Researcher: The target is a DUF4926 domain-containing protein from Sphingobacteriia, possibly just one domain: MDELVDKVVMVHPNLTQDPANRQGQTGSITNVVHENDEVFVRFDDNNIGLYSSDALFLLKPASLILESLRSAIYGIDYLDSKDIVGILDVYALQASGQIKEALKLAIRNETVRIASIVFVDDWIDRGYTDEQDRGQSPNIGR

The starting antibody Fv is: VH: EVQLLESGGGLVQPGGSLRLSCAASGFPIEDFNGNWVRQAPGKGLEWVSSIKKRTGKTYYADSVKGRFTISRDNSKNTLYLQMNSLRAEDTAVYYCAGKIKFQVRPVWGQGTTVTVSS VL: DIQMTQSPSSLSASVGDRVTITCRSSQRILLALNWYQQKPGKAPKLLIFVASNLNSGVPSRFRGSGSETDFTLTISGLQPEDSATYYCQQSYSLPFTFGGGTKVEIK

Modelled complex:
């Protein structure tokens, strides 16, 4: 069973070629074929689209979202109050299991996007794991 | 505006070597899931080798493992197929084909002919 | 390896006919199937990708359908320029494999 199966993703809103015409919509991964970089996504109407992994976003592990806030609190990065509230809202939605809502909120603001979402191909290549959720540094290697 | 142009085909003796090139335009080669596909005279199409975008992980058909090497040069925006220990059955038109970043529609070149004959 | 069984191997039909070519995979490939047209001495031309999506510049008389293991290419209103060999190809897993081809001839 691939770890990505059942994860909620959003289709890149700016795709110029999407045969399923789902730009900006959320769905759940049903299958991944790593050898051919194919990700199958089921949408709310039960239709399935096929995407390359770089065409899809998912939420970062909660621990990495929280690190963005800690950096701002300690003055390492400047985030204005709107950005801080946005990141907290995404984190809270994720914690309550409202993953689709968190993704929709995260794309509204560039700073919130950078703090909270990642491309599926980066997830695959960088190796985000359950250990990330326990405060460990991400596995960057492959 | 996306184009793939193969070159480097020719006549070569059995046991010889040849390097095919596939020059890409309209996109960076590092964003390309690249493939070589061949077609022997009067026969169907056969996948030969693949290279995955970004990581550069390579894959080979059993018929060419150990003899052929797929590679890319990002500075020249070109995909390569190094063919060693060539056999008569490697005689074919060789096509460069694959999928670009964000896309699931494959693109194809026009082919280059390799003839392995004494 | 995923075997692609294509039928018929050849057919002969008249201009205006509806032609059906089938492709069956030895295992589930979901939607990862492409259709190609090839004329003698020419490179393969992509007709259909992801089972049913018509490639740019391909006439609307071509239609792809199916999923999982059973796929169909339909030509509605056959034209003289459709005389060619047609191949299905699975892009689900390595090695990528092609059907044996269907040669379409005009009576």
């Amino acid at each position: 069973m691939d770890e990505l199966v059942d994860k909620v993703v959003m289709v890149h809103p700016n795709l110029t070629q999407d045969p399923a015409n789902r730009q900006g919509q959320t769905g759940s991964i049903t299958n991944v074929v790593h050898e051919n970089d194919e990700v199958f996504v089921r949408f709310d109407d039960n239709n399935i689209g096929l995407y390359s992994s770089d065409a899809l976003f998912l939420l970062k592990p909660a621990s990495l979202i929280l690190e963005s806030l800690r950096s701002a609190i300690y003055g390492i990065d400047y985030l204005d109050s709107k950005d801080i509230v946005g990141i907290l809202d995404v984190y809270a939605l994720q914690a309550s299991g409202q993953i689709k809502e968190a993704l929709k909120l995260a794309i509204r603001n560039e700073t919130v996007r950078i703090a909270s979402i990642v491309f599926v191909d980066d997830w695959i290549d960088r190796g985000y794991t359950d250990e990330q959720d326990r405060g460990q540094s991400p596995n960057i290697g492959r | 505006e996306v184009q793939l142009l193969e070159s480097g085909g020719g006549l070569v003796q059995p046991g010889g070597s040849l390097r095919l090139s596939c020059a890409a335009s309209g996109f960076p080669i590092e964003d390309f899931n690249g493939n070589w596909v061949r077609q022997a005279p009067g026969k169907g199409l056969e996948w030969v080798s693949s290279i995955k975008k970004r990581t550069g992980k390579t894959y080979y058909a059993d018929s060419v493992k150990g003899r052929f090497t797929i590679s890319r040069d990002n500075s020249k925006n070109t995909l390569y197929l190094q063919m060693n220990s060539l056999r008569a059955e490697d005689t074919a038109v060789y096509y460069c084909a694959g999928k670009i970043k964000f896309q699931v529609r494959p693109v194809w070149g026009q082919g280059t002919t390799v003839t392995v004959s004494s | 390896d995923i075997q692609m069984t294509q039928s018929p191997s050849s057919l002969s039909a008249s201009v205006g006919d509806r032609v059906t070519i089938t492709c069956r995979s030895s295992q589930r490939i979901l939607l990862a199937l492409n259709w190609y047209q090839q004329k003698p001495g020419k490179a393969p031309k992509l007709l259909i990708f992801v089972a049913s999506n018509l490639n740019s510049g391909v006439p609307s008389r071509f239609r792809g359908s199916g999923s999982e293991t059973d796929f169909t290419l339909t030509i509605s209103g056959l034209q003289p320029e459709d005389s060619a060999t047609y191949y299905c190809q699975q892009s689900y897993s390595l090695p990528f494999t092609f059907g044996g081809g269907t040669k379409v001839e005009i009576k």

How does it sit?

Modeller: Every structure and outcome here is computed, not measured. H: and L: mark the antibody's heavy and light chains, each numbered sequentially; unprefixed residues are the target's. H:Lys53, H:Arg54 and H:Lys99 form salt bridges with an acidic surface. H:Phe102 and H:Val104 rest against Leu15 and Tyr51 respectively, while the light chain covers Pro19, Val33 and Phe40.

Researcher: Take L:alanine 32 to glutamate with L:tyrosine 92 to arginine. The alanine grazes Glu38 and Phe40; the tyrosine lies against Val33 and Phe40. Stronger or weaker?

Modeller: Much weaker, by prediction, with no reliable pose. Glutamate may repel Glu38, and arginine puts charge on a hydrophobic patch.

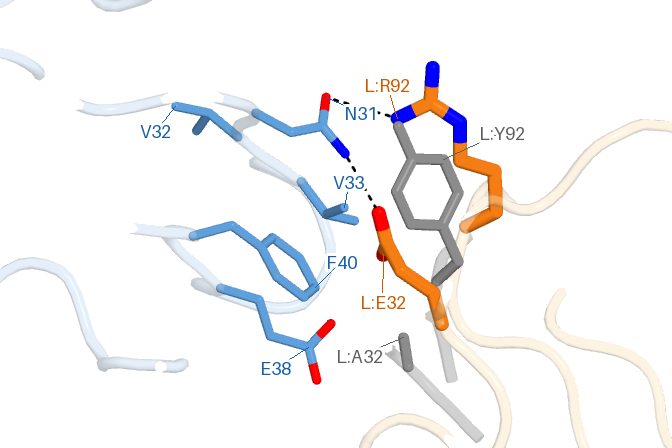
L:tyrosine 92 to arginine and L:alanine 32 to glutamate near Val33, Glu38 and Phe40, with old side chains gray, new ones orange and target residues blue. Only one of the repeated predictions is pictured each time, with dashes for its possible hydrogen bonds; the text counts only contacts that most of the models share.

Researcher: My budget covers only improvements. Does L:phenylalanine 49 to methionine with L:tyrosine 92 to phenylalanine qualify? The former contacts Pro19, the latter Val33 and Phe40.

Modeller: It doesn't; predicted binding drops, and placement is uncertain. Aromatic rings stack well on proline, so losing one may hurt, as may losing the tyrosine hydroxyl.

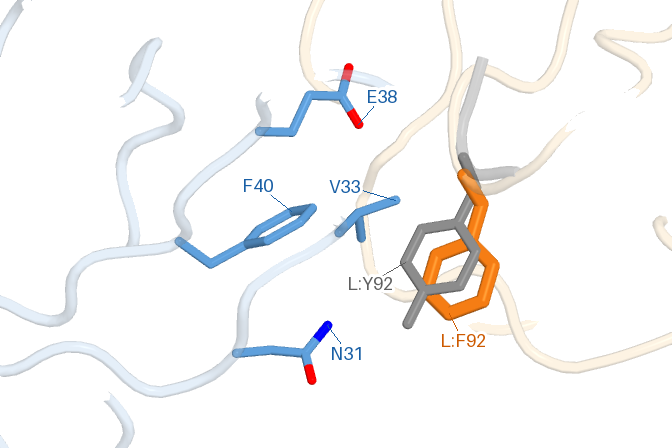
L:tyrosine 92 to phenylalanine near Val33 and Phe40.

Researcher: Is L:asparagine 53 to phenylalanine with L:tyrosine 92 to glutamate worth synthesizing? The asparagine touches Pro19, the tyrosine that same hydrophobic patch.

Modeller: No, it is predicted to bind worse. No trustworthy pose emerges, but a carboxylate seems a poor replacement for a ring against Phe40.

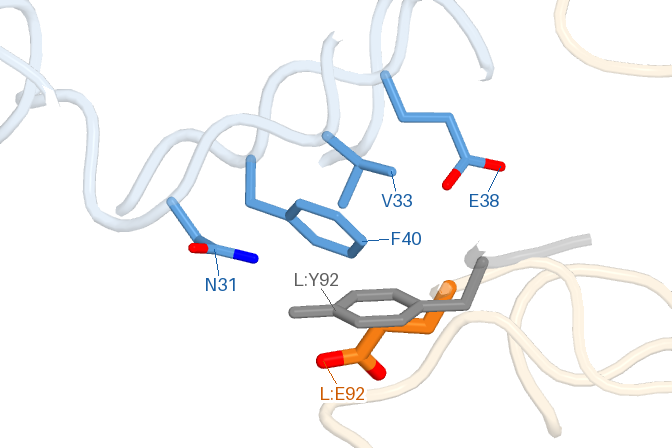
L:tyrosine 92 to glutamate near Val33, Glu38 and Phe40.

Researcher: What would you expect from H:lysine 52 to leucine with L:leucine 30 to glutamate? The lysine hydrogen-bonds to His34's backbone; the leucine meets Asn31 and Phe40.

Modeller: Probably weaker binding, with the pose unresolved. Leucine's side chain cannot donate that bond, and glutamate adds negative charge against an acidic target.

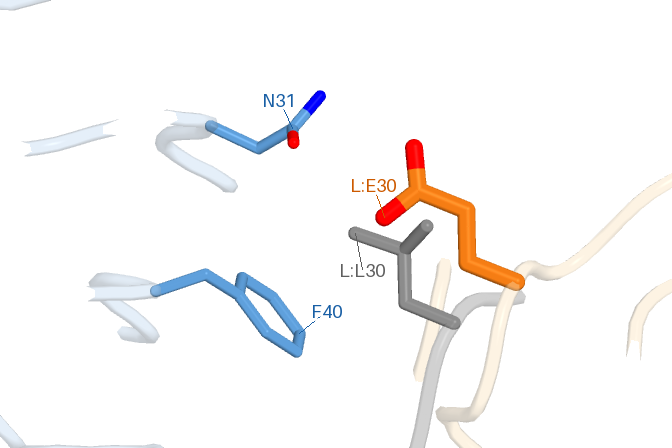
L:leucine 30 to glutamate, overlaid on the starting pose near Asn31 and Phe40.

Researcher: H:Asn33 brushes Asp37, and H:Arg54 pairs with Asp121, Asp122 and Asp125, though near Arg126. How would H:asparagine 33 to arginine with H:arginine 54 to threonine change things?

Modeller: It would likely weaken the interaction. The geometry is uncertain, but threonine cannot replace those salt bridges.

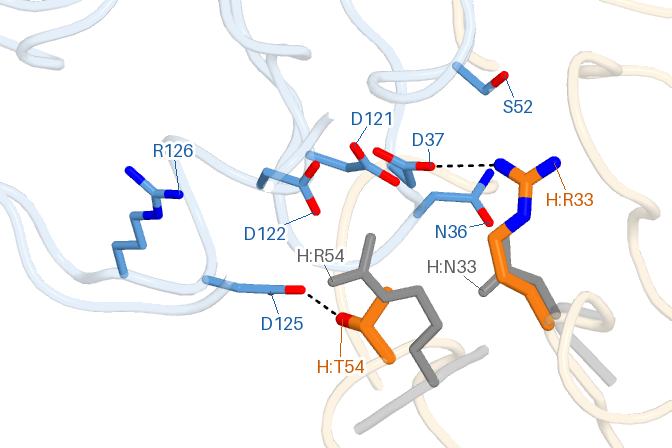
H:arginine 54 to threonine and H:asparagine 33 to arginine near Asp37, Asp121, Asp122 and Asp125.

Researcher: Is H:asparagine 33 to lysine with H:arginine 105 to proline stronger or weaker? The originals only skim Asp37 and Gln17, respectively.

Modeller: Far weaker in the prediction, without a dependable pose. Such slight contacts don't explain it; proline may distort the loop, or lysine may fit poorly.

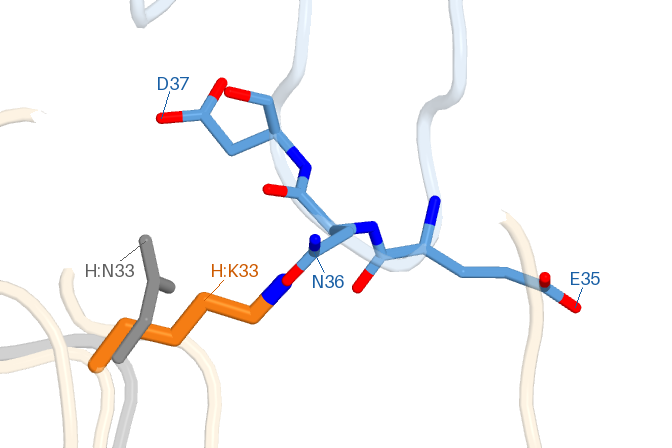
H:asparagine 33 to lysine, overlaid on the starting pose near Glu35, Asn36 and Asp37.

Researcher: Does H:lysine 53 to tyrosine with H:phenylalanine 102 to isoleucine earn my budget? The lysine bridges Asp37 and Asp54. The phenylalanine contacts Leu15 and Asp54, its backbone bonding to Ser52 and Asp54.

Modeller: No; computed binding falls sharply, and no pose is convincing. Tyrosine forfeits the charge, and isoleucine's branching near the backbone may suit this loop poorly.

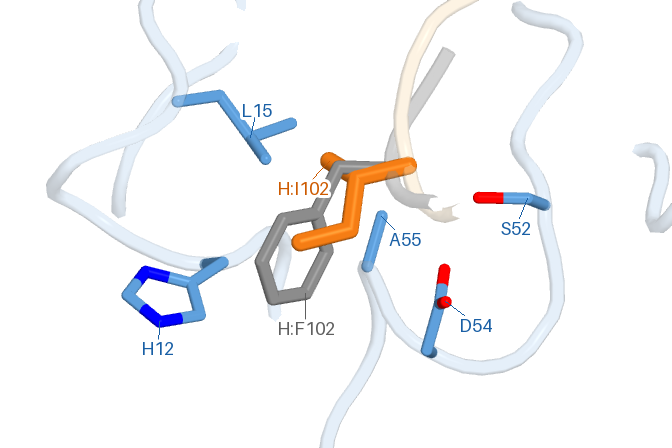
H:phenylalanine 102 to isoleucine, overlaid on the starting pose near Leu15, Ser52 and Asp54.

Researcher: Is H:asparagine 33 to glutamine with L:serine 91 to alanine worth making? The asparagine brushes Asp37; the serine hydrogen-bonds to Glu38 and, through its backbone, Asn36.

Modeller: Yes, predicted binding improves, making this the current lead. H:Gln33 lightly touches Glu35 and Asn36, L:Ala91 keeps only the backbone bond, and H:Phe102 gains His12. The hydroxyl appears dispensable and glutamine's reach may help, though the contacts don't clearly explain the gain.

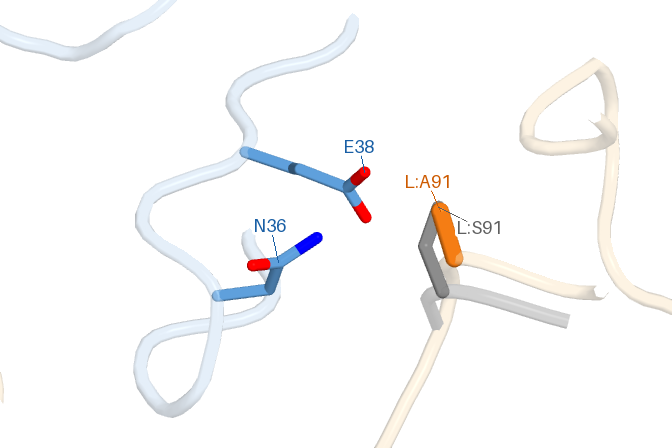
L:serine 91 to alanine near Asn36 and Glu38.

Researcher: On that lead, what should H:phenylalanine 102 to methionine with L:alanine 32 to valine do? The phenylalanine touches His12, Leu15, Asp54 and Ala55; the alanine grazes Glu38.

Modeller: Probably strengthen binding, so both carry forward. H:Met102 loses His12 but keeps the rest and adds a backbone bond to Ser52. L:Val32 reaches Phe40 and Leu50. Elsewhere, H:Tyr59 meets Glu35, and L:Tyr92 hydrogen-bonds to Asn31 and Asn36. Valine plausibly fills a hydrophobic gap while flexible methionine adapts, but neither gets sole credit.

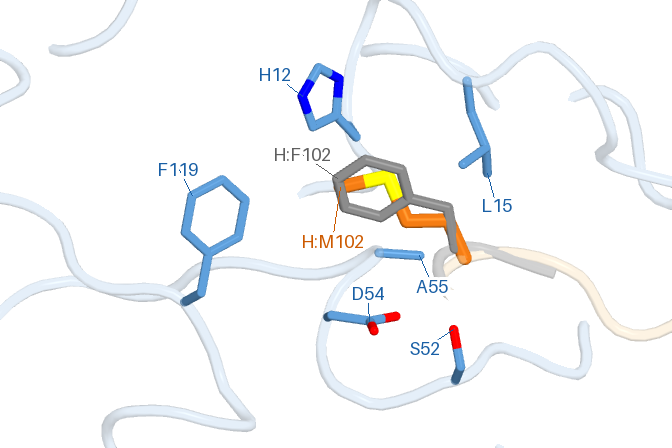
H:phenylalanine 102 to methionine near His12, Leu15, Ser52, Asp54 and Ala55.

Researcher: How would H:lysine 52 to arginine with H:arginine 54 to asparagine alter the interaction? They currently engage His34's backbone and the three aspartates, respectively.

Modeller: It is expected to weaken relative to the current lead. H:Arg52 keeps the bond, touches Glu35 and pairs with Asp37, but H:Asn54 merely rests against Asp125. One new salt bridge apparently cannot repay losing that cluster.

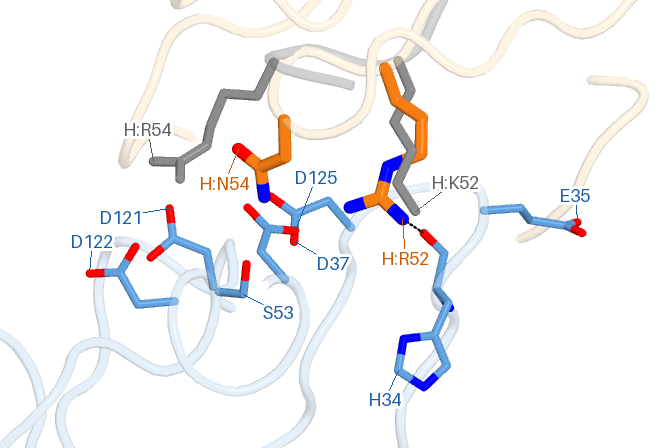
H:arginine 54 to asparagine and H:lysine 52 to arginine near His34, Asp37, Asp121, Asp122 and Asp125.

Researcher: Stronger or weaker with H:lysine 53 to serine and L:leucine 30 to arginine? The lysine bridges Asp37 and Asp54; the leucine lies on Phe40.

Modeller: Predicted to be much weaker, with no settled pose. Serine lacks lysine's reach and charge, and Phe40 may prefer a nonpolar neighbour.

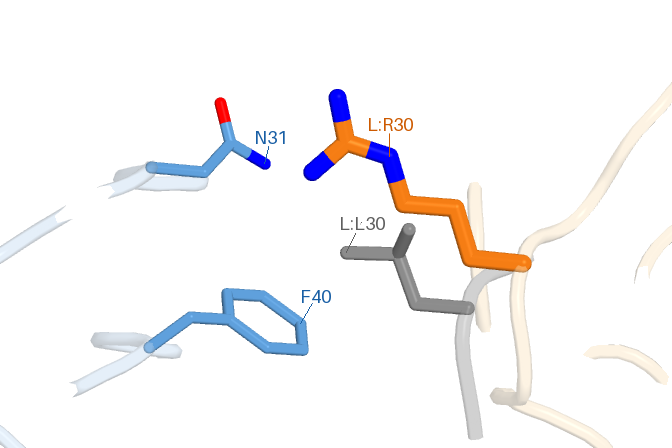
L:leucine 30 to arginine, overlaid on the lead's pose near Asn31 and Phe40.

Researcher: Does H:glutamine 33 to threonine with L:phenylalanine 49 to serine qualify for my budget? The glutamine now hydrogen-bonds to Glu35's backbone; the phenylalanine covers Pro19.

Modeller: It doesn't; modelled binding drops steeply and placement is unreliable. Threonine may be too short for that bond, and serine would leave Pro19 largely uncovered.

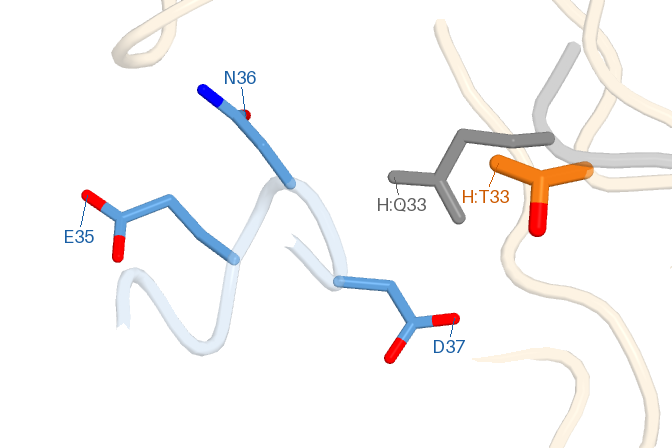
H:glutamine 33 to threonine near Glu35, Asn36 and Asp37.

Researcher: Is H:lysine 53 to arginine with L:leucine 94 to asparagine worth synthesizing? The lysine pairs with Asp37 and Asp54; the leucine leans on Glu35.

Modeller: No, it probably binds far worse, and no credible pose appears. Arginine keeps the charge, so either its shape or the lost leucine packing may be responsible.

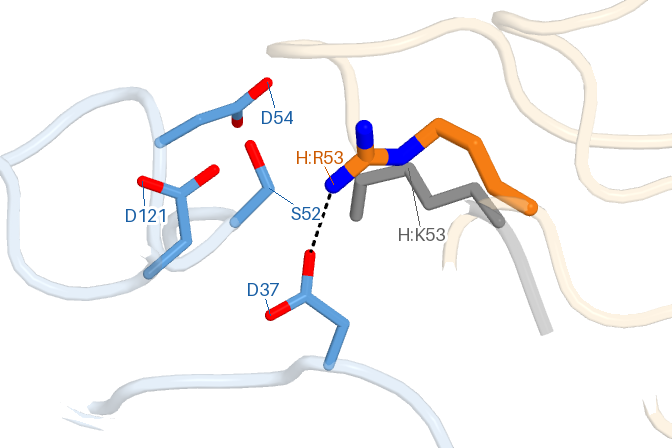
H:lysine 53 to arginine near Asp37 and Asp54.

Researcher: What do you expect of L:leucine 30 to arginine with L:tyrosine 92 to leucine? Both touch Phe40; the tyrosine also contacts Val33 and bonds to Asn31 and Asn36.

Modeller: A large predicted weakening, with the pose in doubt. Both substitutions disturb Phe40's cover, and leucine lacks the ring and hydroxyl that tyrosine seems to use together.

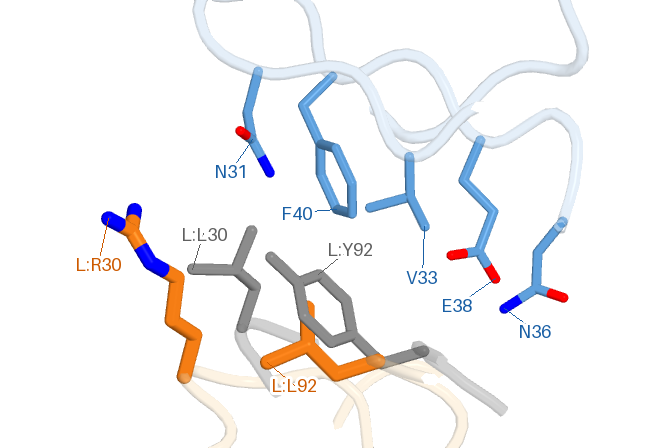
L:tyrosine 92 to leucine and L:leucine 30 to arginine, overlaid on the lead's pose near Asn31, Val33 and Phe40.

Researcher: How would H:glutamine 103 to glutamate with L:phenylalanine 96 to glutamine change the interaction? They sit against Gln17 and Asn36, respectively.

Modeller: It is predicted to strengthen, and this candidate becomes the current lead. H:Glu103 stays on Gln17, while L:Gln96 hardly reaches Asn36. L:Val32 gains Glu38, L:Ala91 and L:Leu94 engage Asn36, and H:Met102 loses its Ser52 bond. Removing the ring may let neighbours settle closer, but the cause is unclear.

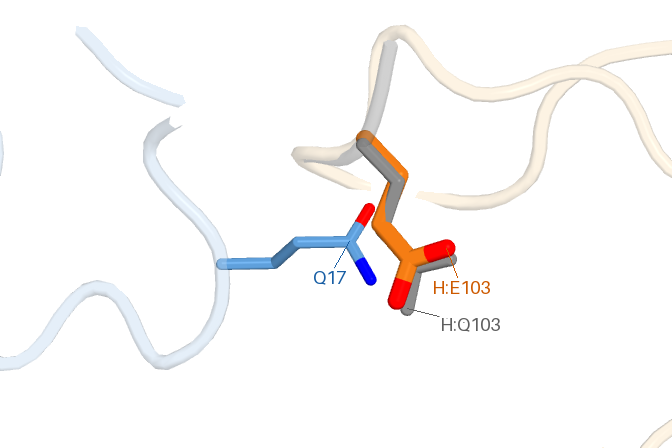
H:glutamine 103 to glutamate beside Gln17.

Researcher: Which design is best overall?

Modeller: That one, predicted to bind far better than the start, with a confident interface. It carries H:Gln33, H:Met102, H:Glu103, L:Val32, L:Ala91 and L:Gln96: VH: EVQLLESGGGLVQPGGSLRLSCAASGFPIEDFQGNWVRQAPGKGLEWVSSIKKRTGKTYYADSVKGRFTISRDNSKNTLYLQMNSLRAEDTAVYYCAGKIKMEVRPVWGQGTTVTVSS VL: DIQMTQSPSSLSASVGDRVTITCRSSQRILLVLNWYQQKPGKAPKLLIFVASNLNSGVPSRFRGSGSETDFTLTISGLQPEDSATYYCQQAYSLPQTFGGGTKVEIK

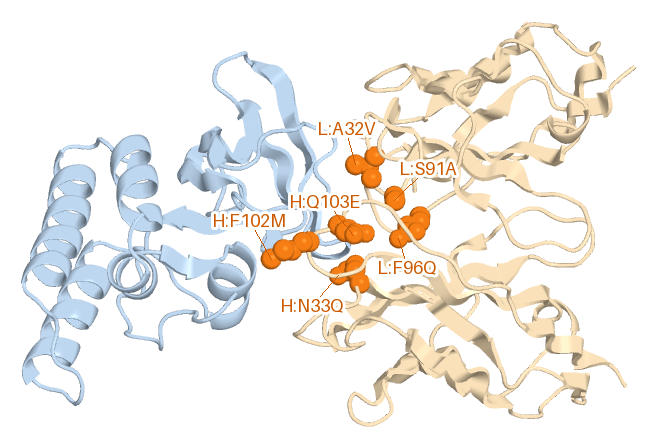
The final complex, target pale blue and binder pale orange, with changed side chains as orange spheres.

Researcher: What does this target want?

Modeller: Substitutions came in pairs, so individual preferences are inferences. The predictions favor positive charge at particular acidic sites: H:Lys53 between Asp37 and Asp54, H:Arg54 at Asp121, Asp122 and Asp125, and H:Lys99 at Glu38. H:Lys52 and H:Gln33 supply hydrogen bonds to the backbone of His34 and Glu35.

They also favor nonpolar cover: L:Leu30, L:Val32 and L:Tyr92 around Phe40, L:Phe49 and H:Val104 on Pro19, and flexible H:Met102 on Leu15. Near Asn36, small L:Ala91 and polar L:Gln96 are accommodated, with L:Leu94 packing alongside.

They argue against charged side chains around Phe40, neutralizing H:Arg54, or replacing H:Lys53, L:Phe49 or L:Tyr92, even conservatively. Although the target is acidic, candidates with lysine or arginine at H:33 fare worse, so charge seems to help only where it fits.